# Designing a minibinder against a DUF6483 family protein

The target is a DUF6483 family protein from Massilicoli timonensis.

Target sequence: MIRNQDDWLTGQIDTIIKLLAQLYFQDSKAITCLDESEKRNLYQEAMALMEKQAYQQLNQLLLEKAETRSKETLKLALHIYDRFNRLSDEELEKGAFSHNRLYGAVQELEKIYTNFFF

Starting binder sequence: SKMEYLETAFKENGLSPDRARLVYKIAEENLGPRYAGLFVLVVAKEVAKNDASDEELIKIAEEIIKKIKQ

In silico complex, binder last:
Amino acid sequence: MIRNQDDWLTGQIDTIIKLLAQLYFQDSKAITCLDESEKRNLYQEAMALMEKQAYQQLNQLLLEKAETRSKETLKLALHIYDRFNRLSDEELEKGAFSHNRLYGAVQELEKIYTNFFF
Amino acid sequence: SKMEYLETAFKENGLSPDRARLVYKIAEENLGPRYAGLFVLVVAKEVAKNDASDEELIKIAEEIIKKIKQ
Repeated sequence: MIRNQDDWLTGQIDTIIKLLAQLYFQDSKAITCLDESEKRNLYQEAMALMEKQAYQQLNQLLLEKAETRSKETLKLALHIYDRFNRLSDEELEKGAFSHNRLYGAVQELEKIYTNFFF
Repeated sequence: SKMEYLETAFKENGLSPDRARLVYKIAEENLGPRYAGLFVLVVAKEVAKNDASDEELIKIAEEIIKKIKQ
């Protein structure tokens, strides 16, 4: 594998996601699969936006809901951002998004939930 | 200060606050300075013991780093 800016950025995003998952759920992989109880209301709205490839709109929804600082919202947001991180920039661009914006999003999520300024 | 915040997090989880610096250095060396603070918070939550030894903290920190880097 040849490292480049996209590989480095994808790795940074993955590290933040895993650290937040480890911090709040004591399991960096807890966000990979959601339970059926976690697949309600906000999840359904999120999946509808995902299906439309409305990636920036979905990002804004997640960050708005994250202001409540609930663990359920955090888990969903990390799950979705993990899925975004696996998409190419070409795919993310269909929804006015990118790995650069994703990096900003996970940093904002970190700020909301930890109050730790980087 | 950032280190005072991290030391407080250690104390609030029943750990010696001066050991936050030990974990911070491990995180700096293995994950880079960007993630060191967040990693200290992670370790504070993982350790169940008061006054964990340096060896125990190092082992726990290294195990978590492996999980993150998988």

All structures and outcomes here are computed predictions, not measurements.

## 1. Candidate E46R

What happens when E46R reverses a charge in binder helix 3?

Result: A predicted gain, making this the reference, the design to beat. Arg46 keeps the glutamate's hydrogen bond to target Gln22 and also reaches target Gln26, resting against it and bonding to its backbone. The longer side chain probably helps. Binder Phe39 also gains contact with target Leu19.

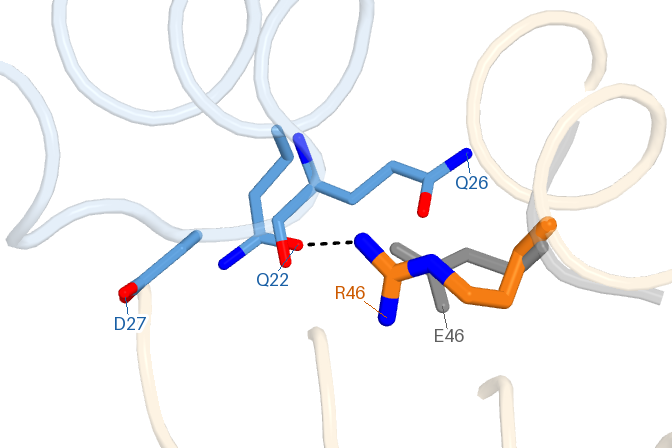
E46R, with the old side chain gray, the new one orange, and target Gln22, Gln26 and Asp27 blue. Here and below, any dashes link polar atoms that lie close in one sampled model; only those that persist from model to model count as bonds in the text.

## 2. Candidate R34H

How does R34H, also in helix 3, fare?

Result: It greatly underperforms in silico. Binder Arg34 forms a salt bridge with target Glu110, whereas histidine hydrogen-bonds to target Tyr103 and Gln107. Shorter and mostly neutral, it seems unable to make up for the charge pair.

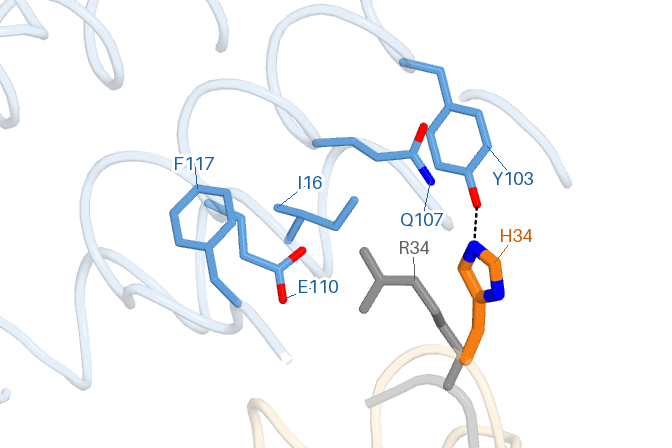
R34H near target Tyr103, Gln107 and Glu110.

## 3. Candidate R34M

What about a flexible, nonpolar side chain there, with R34M?

Result: A large predicted loss. The salt bridge disappears, and methionine only grazes target Gln12, Tyr103 and Phe118. Flexibility without charge appears insufficient.

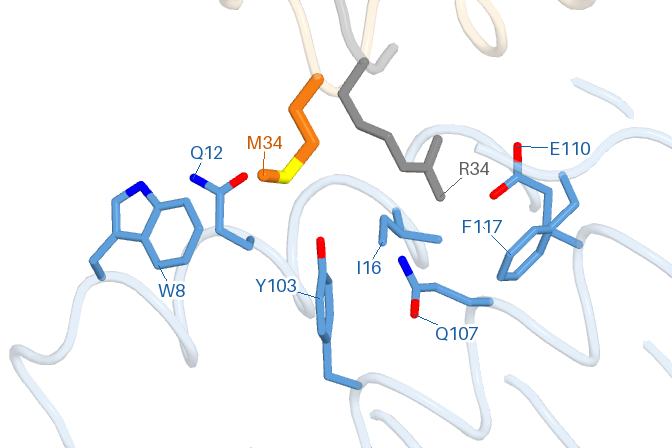
R34M near target Gln12, Tyr103 and Glu110.

## 4. Candidate I68Y

What does an aromatic ring do in helix 4, through I68Y?

Result: It is predicted to weaken binding sharply. Binder Ile68 lies against target Lys18 and Leu19, but with tyrosine the complex cannot be modelled reliably. The ring may be too bulky, though that remains a guess.

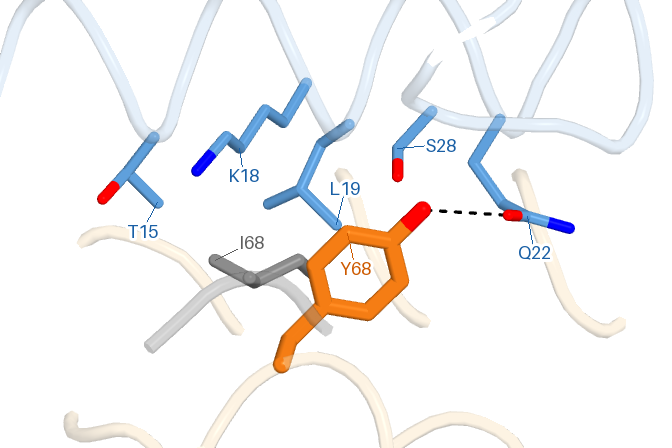
I68Y near target Thr15, Lys18 and Leu19.

## 5. Candidate V42F and I64Q

How do V42F in helix 3 and I64Q in helix 4 perform together?

Result: The pair is far inferior by the score. In the reference, binder Val42 nestles among target Leu19, Gln22 and Leu23, and binder Ile64 meets the same glutamine. The candidate has no dependable bound arrangement. Crowding at position 42 is plausible, but either mutation could be responsible.

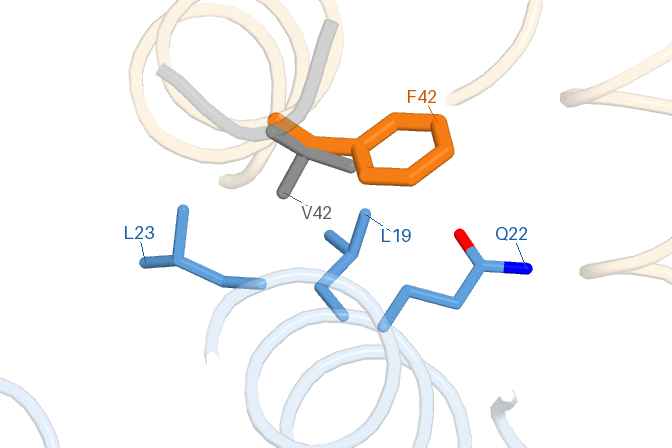
V42F near target Leu19, Gln22 and Leu23.

## 6. Candidate A48K

What follows when A48K adds a positive charge to a binder loop?

Result: The prediction is essentially unchanged, and the reference stays. Neither alanine nor lysine touches the target consistently, which probably explains the indifference.

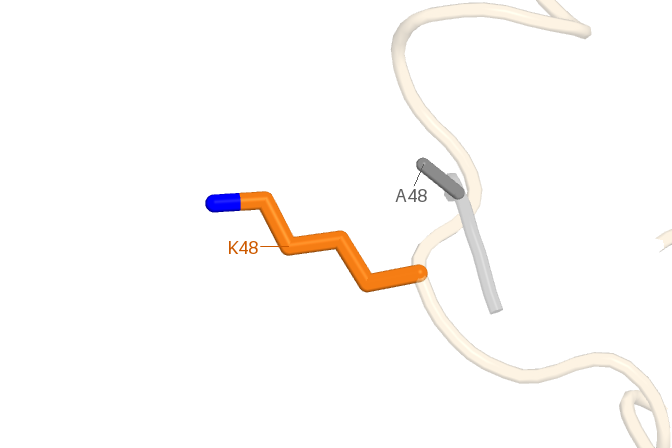
A48K, with no target residue close enough to show.

## 7. Candidate Y35F

What happens when Y35F removes a hydroxyl in helix 3?

Result: The candidate outperforms the reference in silico and replaces it. Binder Tyr35 hydrogen-bonds to the side chain and backbone of target Gln12. Phenylalanine gives up those bonds but stays seated on target Gln12, Thr15, Ile16 and Leu19. On this largely nonpolar patch, the bonds may not repay the cost of taking the hydroxyl out of water.

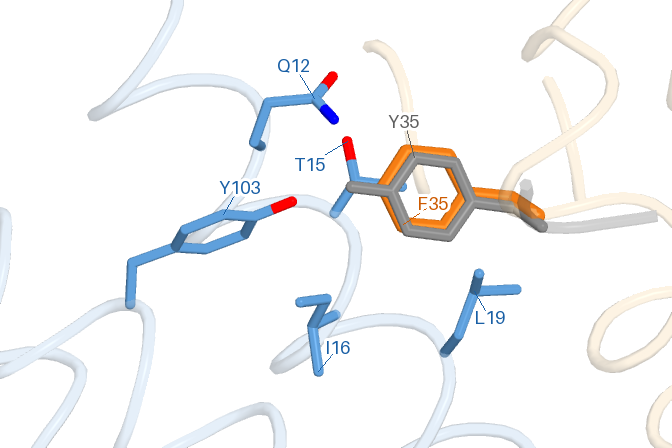
Y35F near target Gln12, Thr15, Ile16 and Leu19.

## 8. Candidate R34L and I64E

How does R34L in helix 3 combine with I64E in helix 4?

Result: The predicted loss is large. Binder Leu34 touches target Phe118 instead of pairing with Glu110, while binder Glu64 hardly reaches target Gln22, where isoleucine rested. Binder Arg46 also loses its hold on target Gln22 and Gln26. Both mutations may contribute.

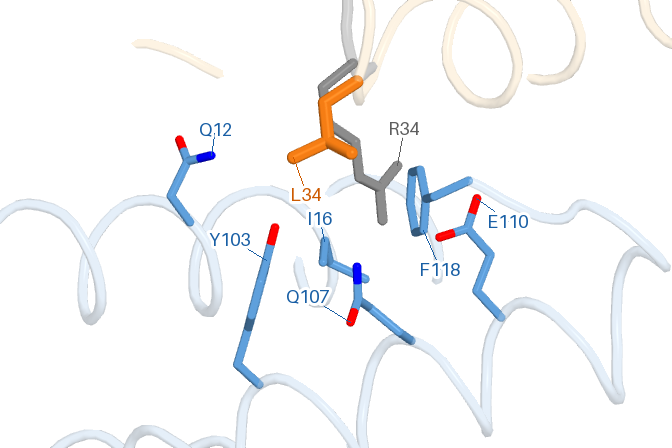
R34L near target Glu110 and Phe118.

## 9. Candidate R34L and R46Y

What if R34L comes with R46Y, further along the same helix?

Result: This candidate is inferior by the score. Binder Leu34 lacks the salt bridge and merely brushes target Gln12 and Tyr103. Binder Tyr46 skims target Gln22 without arginine's hydrogen bond, although binder Lys49 takes over the contact with target Gln26. The lost polar interactions are a likely cause.

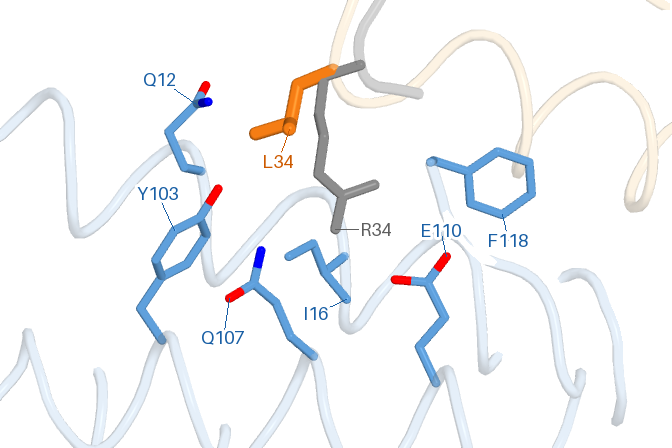
R34L near target Gln12, Tyr103 and Glu110.

## 10. Candidate I68V

What does trimming a carbon with I68V do in helix 4?

Result: It roughly ties in silico and is not kept. Valine still meets target Lys18 and Leu19, which apparently suffices even without the backbone hydrogen bond to that lysine.

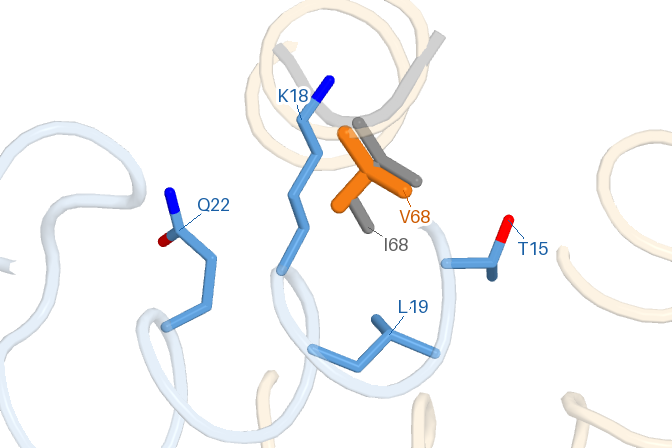
I68V near target Lys18 and Leu19.

## 11. Candidate F35L and R46L

How does helix 3 respond to two leucines, F35L and R46L?

Result: They are predicted to weaken binding greatly. Binder Leu35 retains target Thr15 and Ile16 but misses Gln12 and Leu19, which the ring covered. Binder Leu46 loses arginine's contacts, and the salt bridge from binder Arg34 also vanishes. The blame cannot be assigned to one mutation.

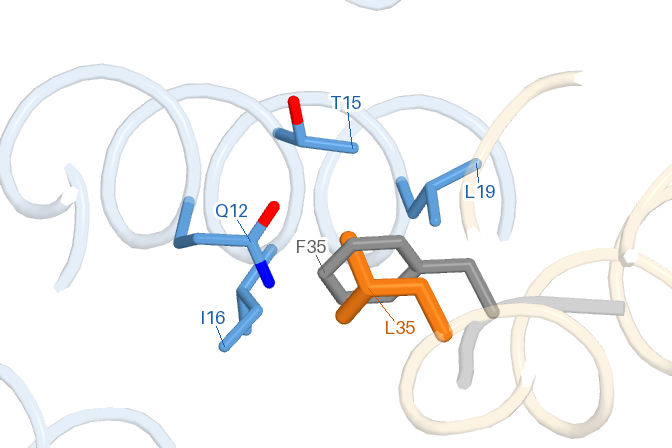
F35L near target Gln12, Thr15, Ile16 and Leu19.

## 12. Candidate L38Y

What comes of placing tyrosine in helix 3 with L38Y?

Result: It underperforms by a wide margin in silico. Binder Leu38 contacts target Leu19, Glu110 and Phe118. Tyrosine trades target Phe118 for Leu20 and Thr114, while binder Val42 comes off target Leu19. Its bulk or its hydroxyl may fit poorly here.

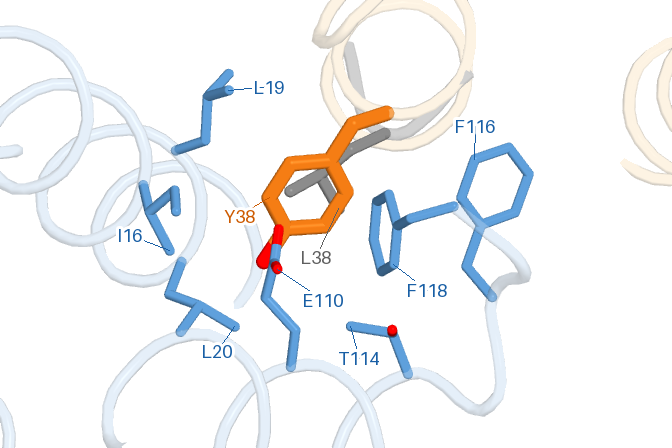
L38Y near target Leu19, Leu20, Glu110 and Thr114.

## 13. Candidate R34Y and I64M

Where do R34Y in helix 3 and I64M in helix 4 leave the design?

Result: It is far inferior by the score. Binder Tyr34 hydrogen-bonds to target Gln107 and leans on Phe118 but loses the salt bridge, and binder Met64 slips away from target Gln22. The pair cannot be separated, though the outcome again fits a need for charge at position 34.

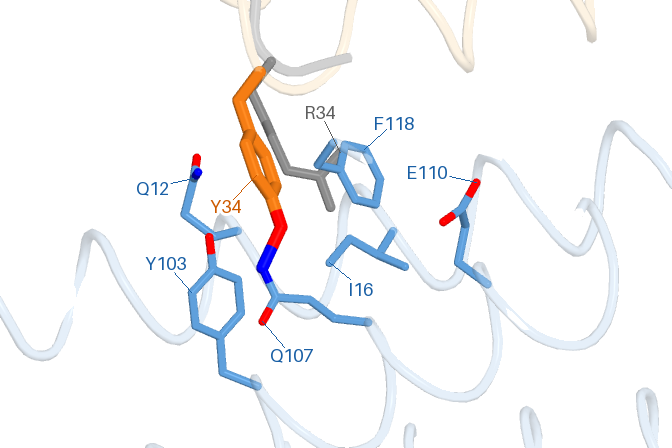
R34Y near target Gln107, Glu110 and Phe118.

## 14. Candidate L38F and I64L

What about L38F in helix 3 alongside I64L in helix 4?

Result: There is no clear predicted change, so the reference stands. Binder Leu64 preserves the contact with target Gln22. Binder Phe38 reaches target Leu19, Leu20, Glu110 and Thr114, just as tyrosine does. This suggests tyrosine's trouble is its hydroxyl, although I64L clouds the comparison.

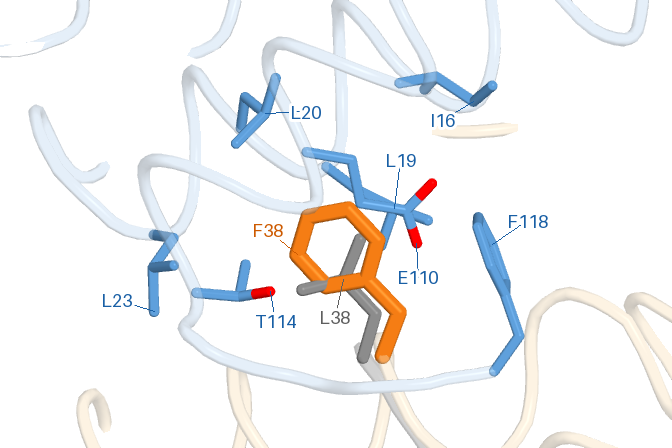
L38F near target Leu19, Leu20, Glu110 and Thr114.

## 15. Candidate G37K and K67D

What is the effect of G37K in helix 3 with K67D in helix 4?

Result: The pair is predicted to strengthen binding and becomes part of the reference. Where glycine had no lasting contact, binder Lys37 lies against target Phe118. Binder Ala9 and Phe10 now touch that residue too, and binder Tyr5 bonds to its backbone.

Binder Lys67 only brushed target Lys18 and Gln22, whereas aspartate hydrogen-bonds to target Gln22 and Ser28, despite the like charge of nearby target Asp27. The gain could come from either site or both.

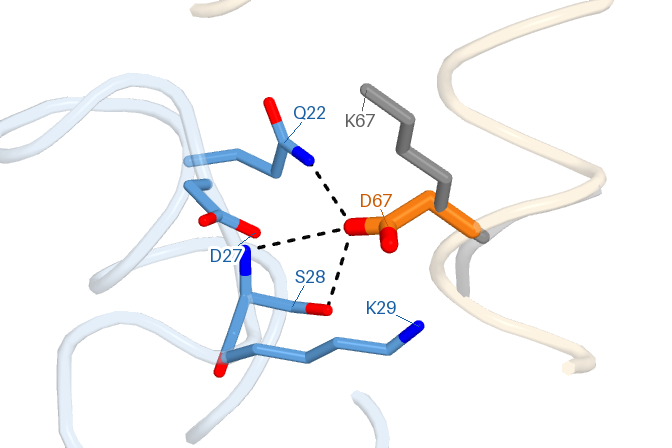
K67D near target Gln22, Asp27, Ser28 and Lys29.

## 16. Candidate L15Y

How does L15Y, in a binder loop, compare?

Result: It brings a predicted loss. Neither side chain steadily touches the target, so direct contacts do not explain it. The effect may be indirect, since binder Tyr5 loses its hydrogen bond to target Phe118 and binder Phe10 parts from that residue.

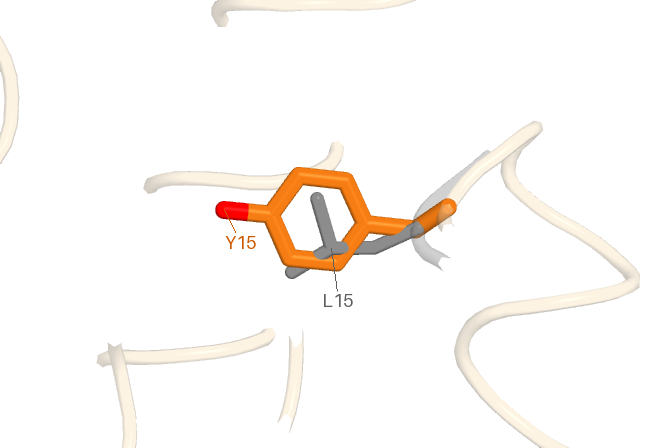
L15Y, with no target residue near enough to draw.

## 17. Candidate I68V and K69L

What happens when I68V is joined by its helix 4 neighbor K69L?

Result: The candidate is about level by the score and is not adopted. Binder Val68 keeps isoleucine's contacts and adds target Thr15, while position 69 stays out of the interface. Binder Tyr5 lets go of target Phe118 with no evident net cost.

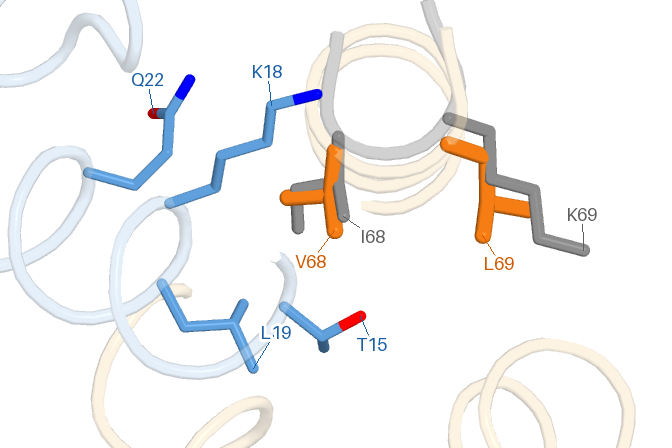
I68V and K69L, with target Thr15, Lys18, Leu19 and Gln22.

## What this target wants from a binder

The best design carries E46R, Y35F, G37K and K67D. It is far superior to the start by the score, with a confidently predicted interface.

Final binder sequence: SKMEYLETAFKENGLSPDRARLVYKIAEENLGPRFAKLFVLVVAKRVAKNDASDEELIKIAEEIIKDIKQ

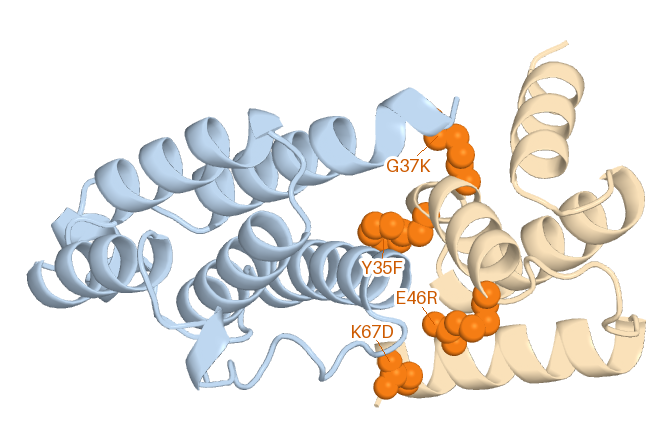
The final complex, with the target pale blue, the binder pale orange and the mutated side chains as orange spheres.

The predictions favor a nonpolar face on binder helix 3, where Phe35, Leu38, Leu41 and Val42 together cover target Ile16, Leu19 and Leu23. Position 35 does best with phenylalanine, and position 38 tolerates it when accompanied by I64L. In helix 4, branched aliphatic residues suit position 64, against target Gln22, and position 68, against target Lys18 and Leu19.

Around that face, they favor well-placed polar partners. Binder Arg34 pairs with target Glu110, and every candidate replacing it underperforms. Binder Arg46 reaches target Gln22 and Gln26. Binder Lys37 and Asp67 are supported only as a pair, the first joining helix 1 around target Phe118 and the second bonding to target Gln22 and Ser28.

The predictions argue against giving up either arginine, against tyrosine at binder positions 15, 35, 38 and 68, and against the combinations V42F with I64Q and F35L with R46L.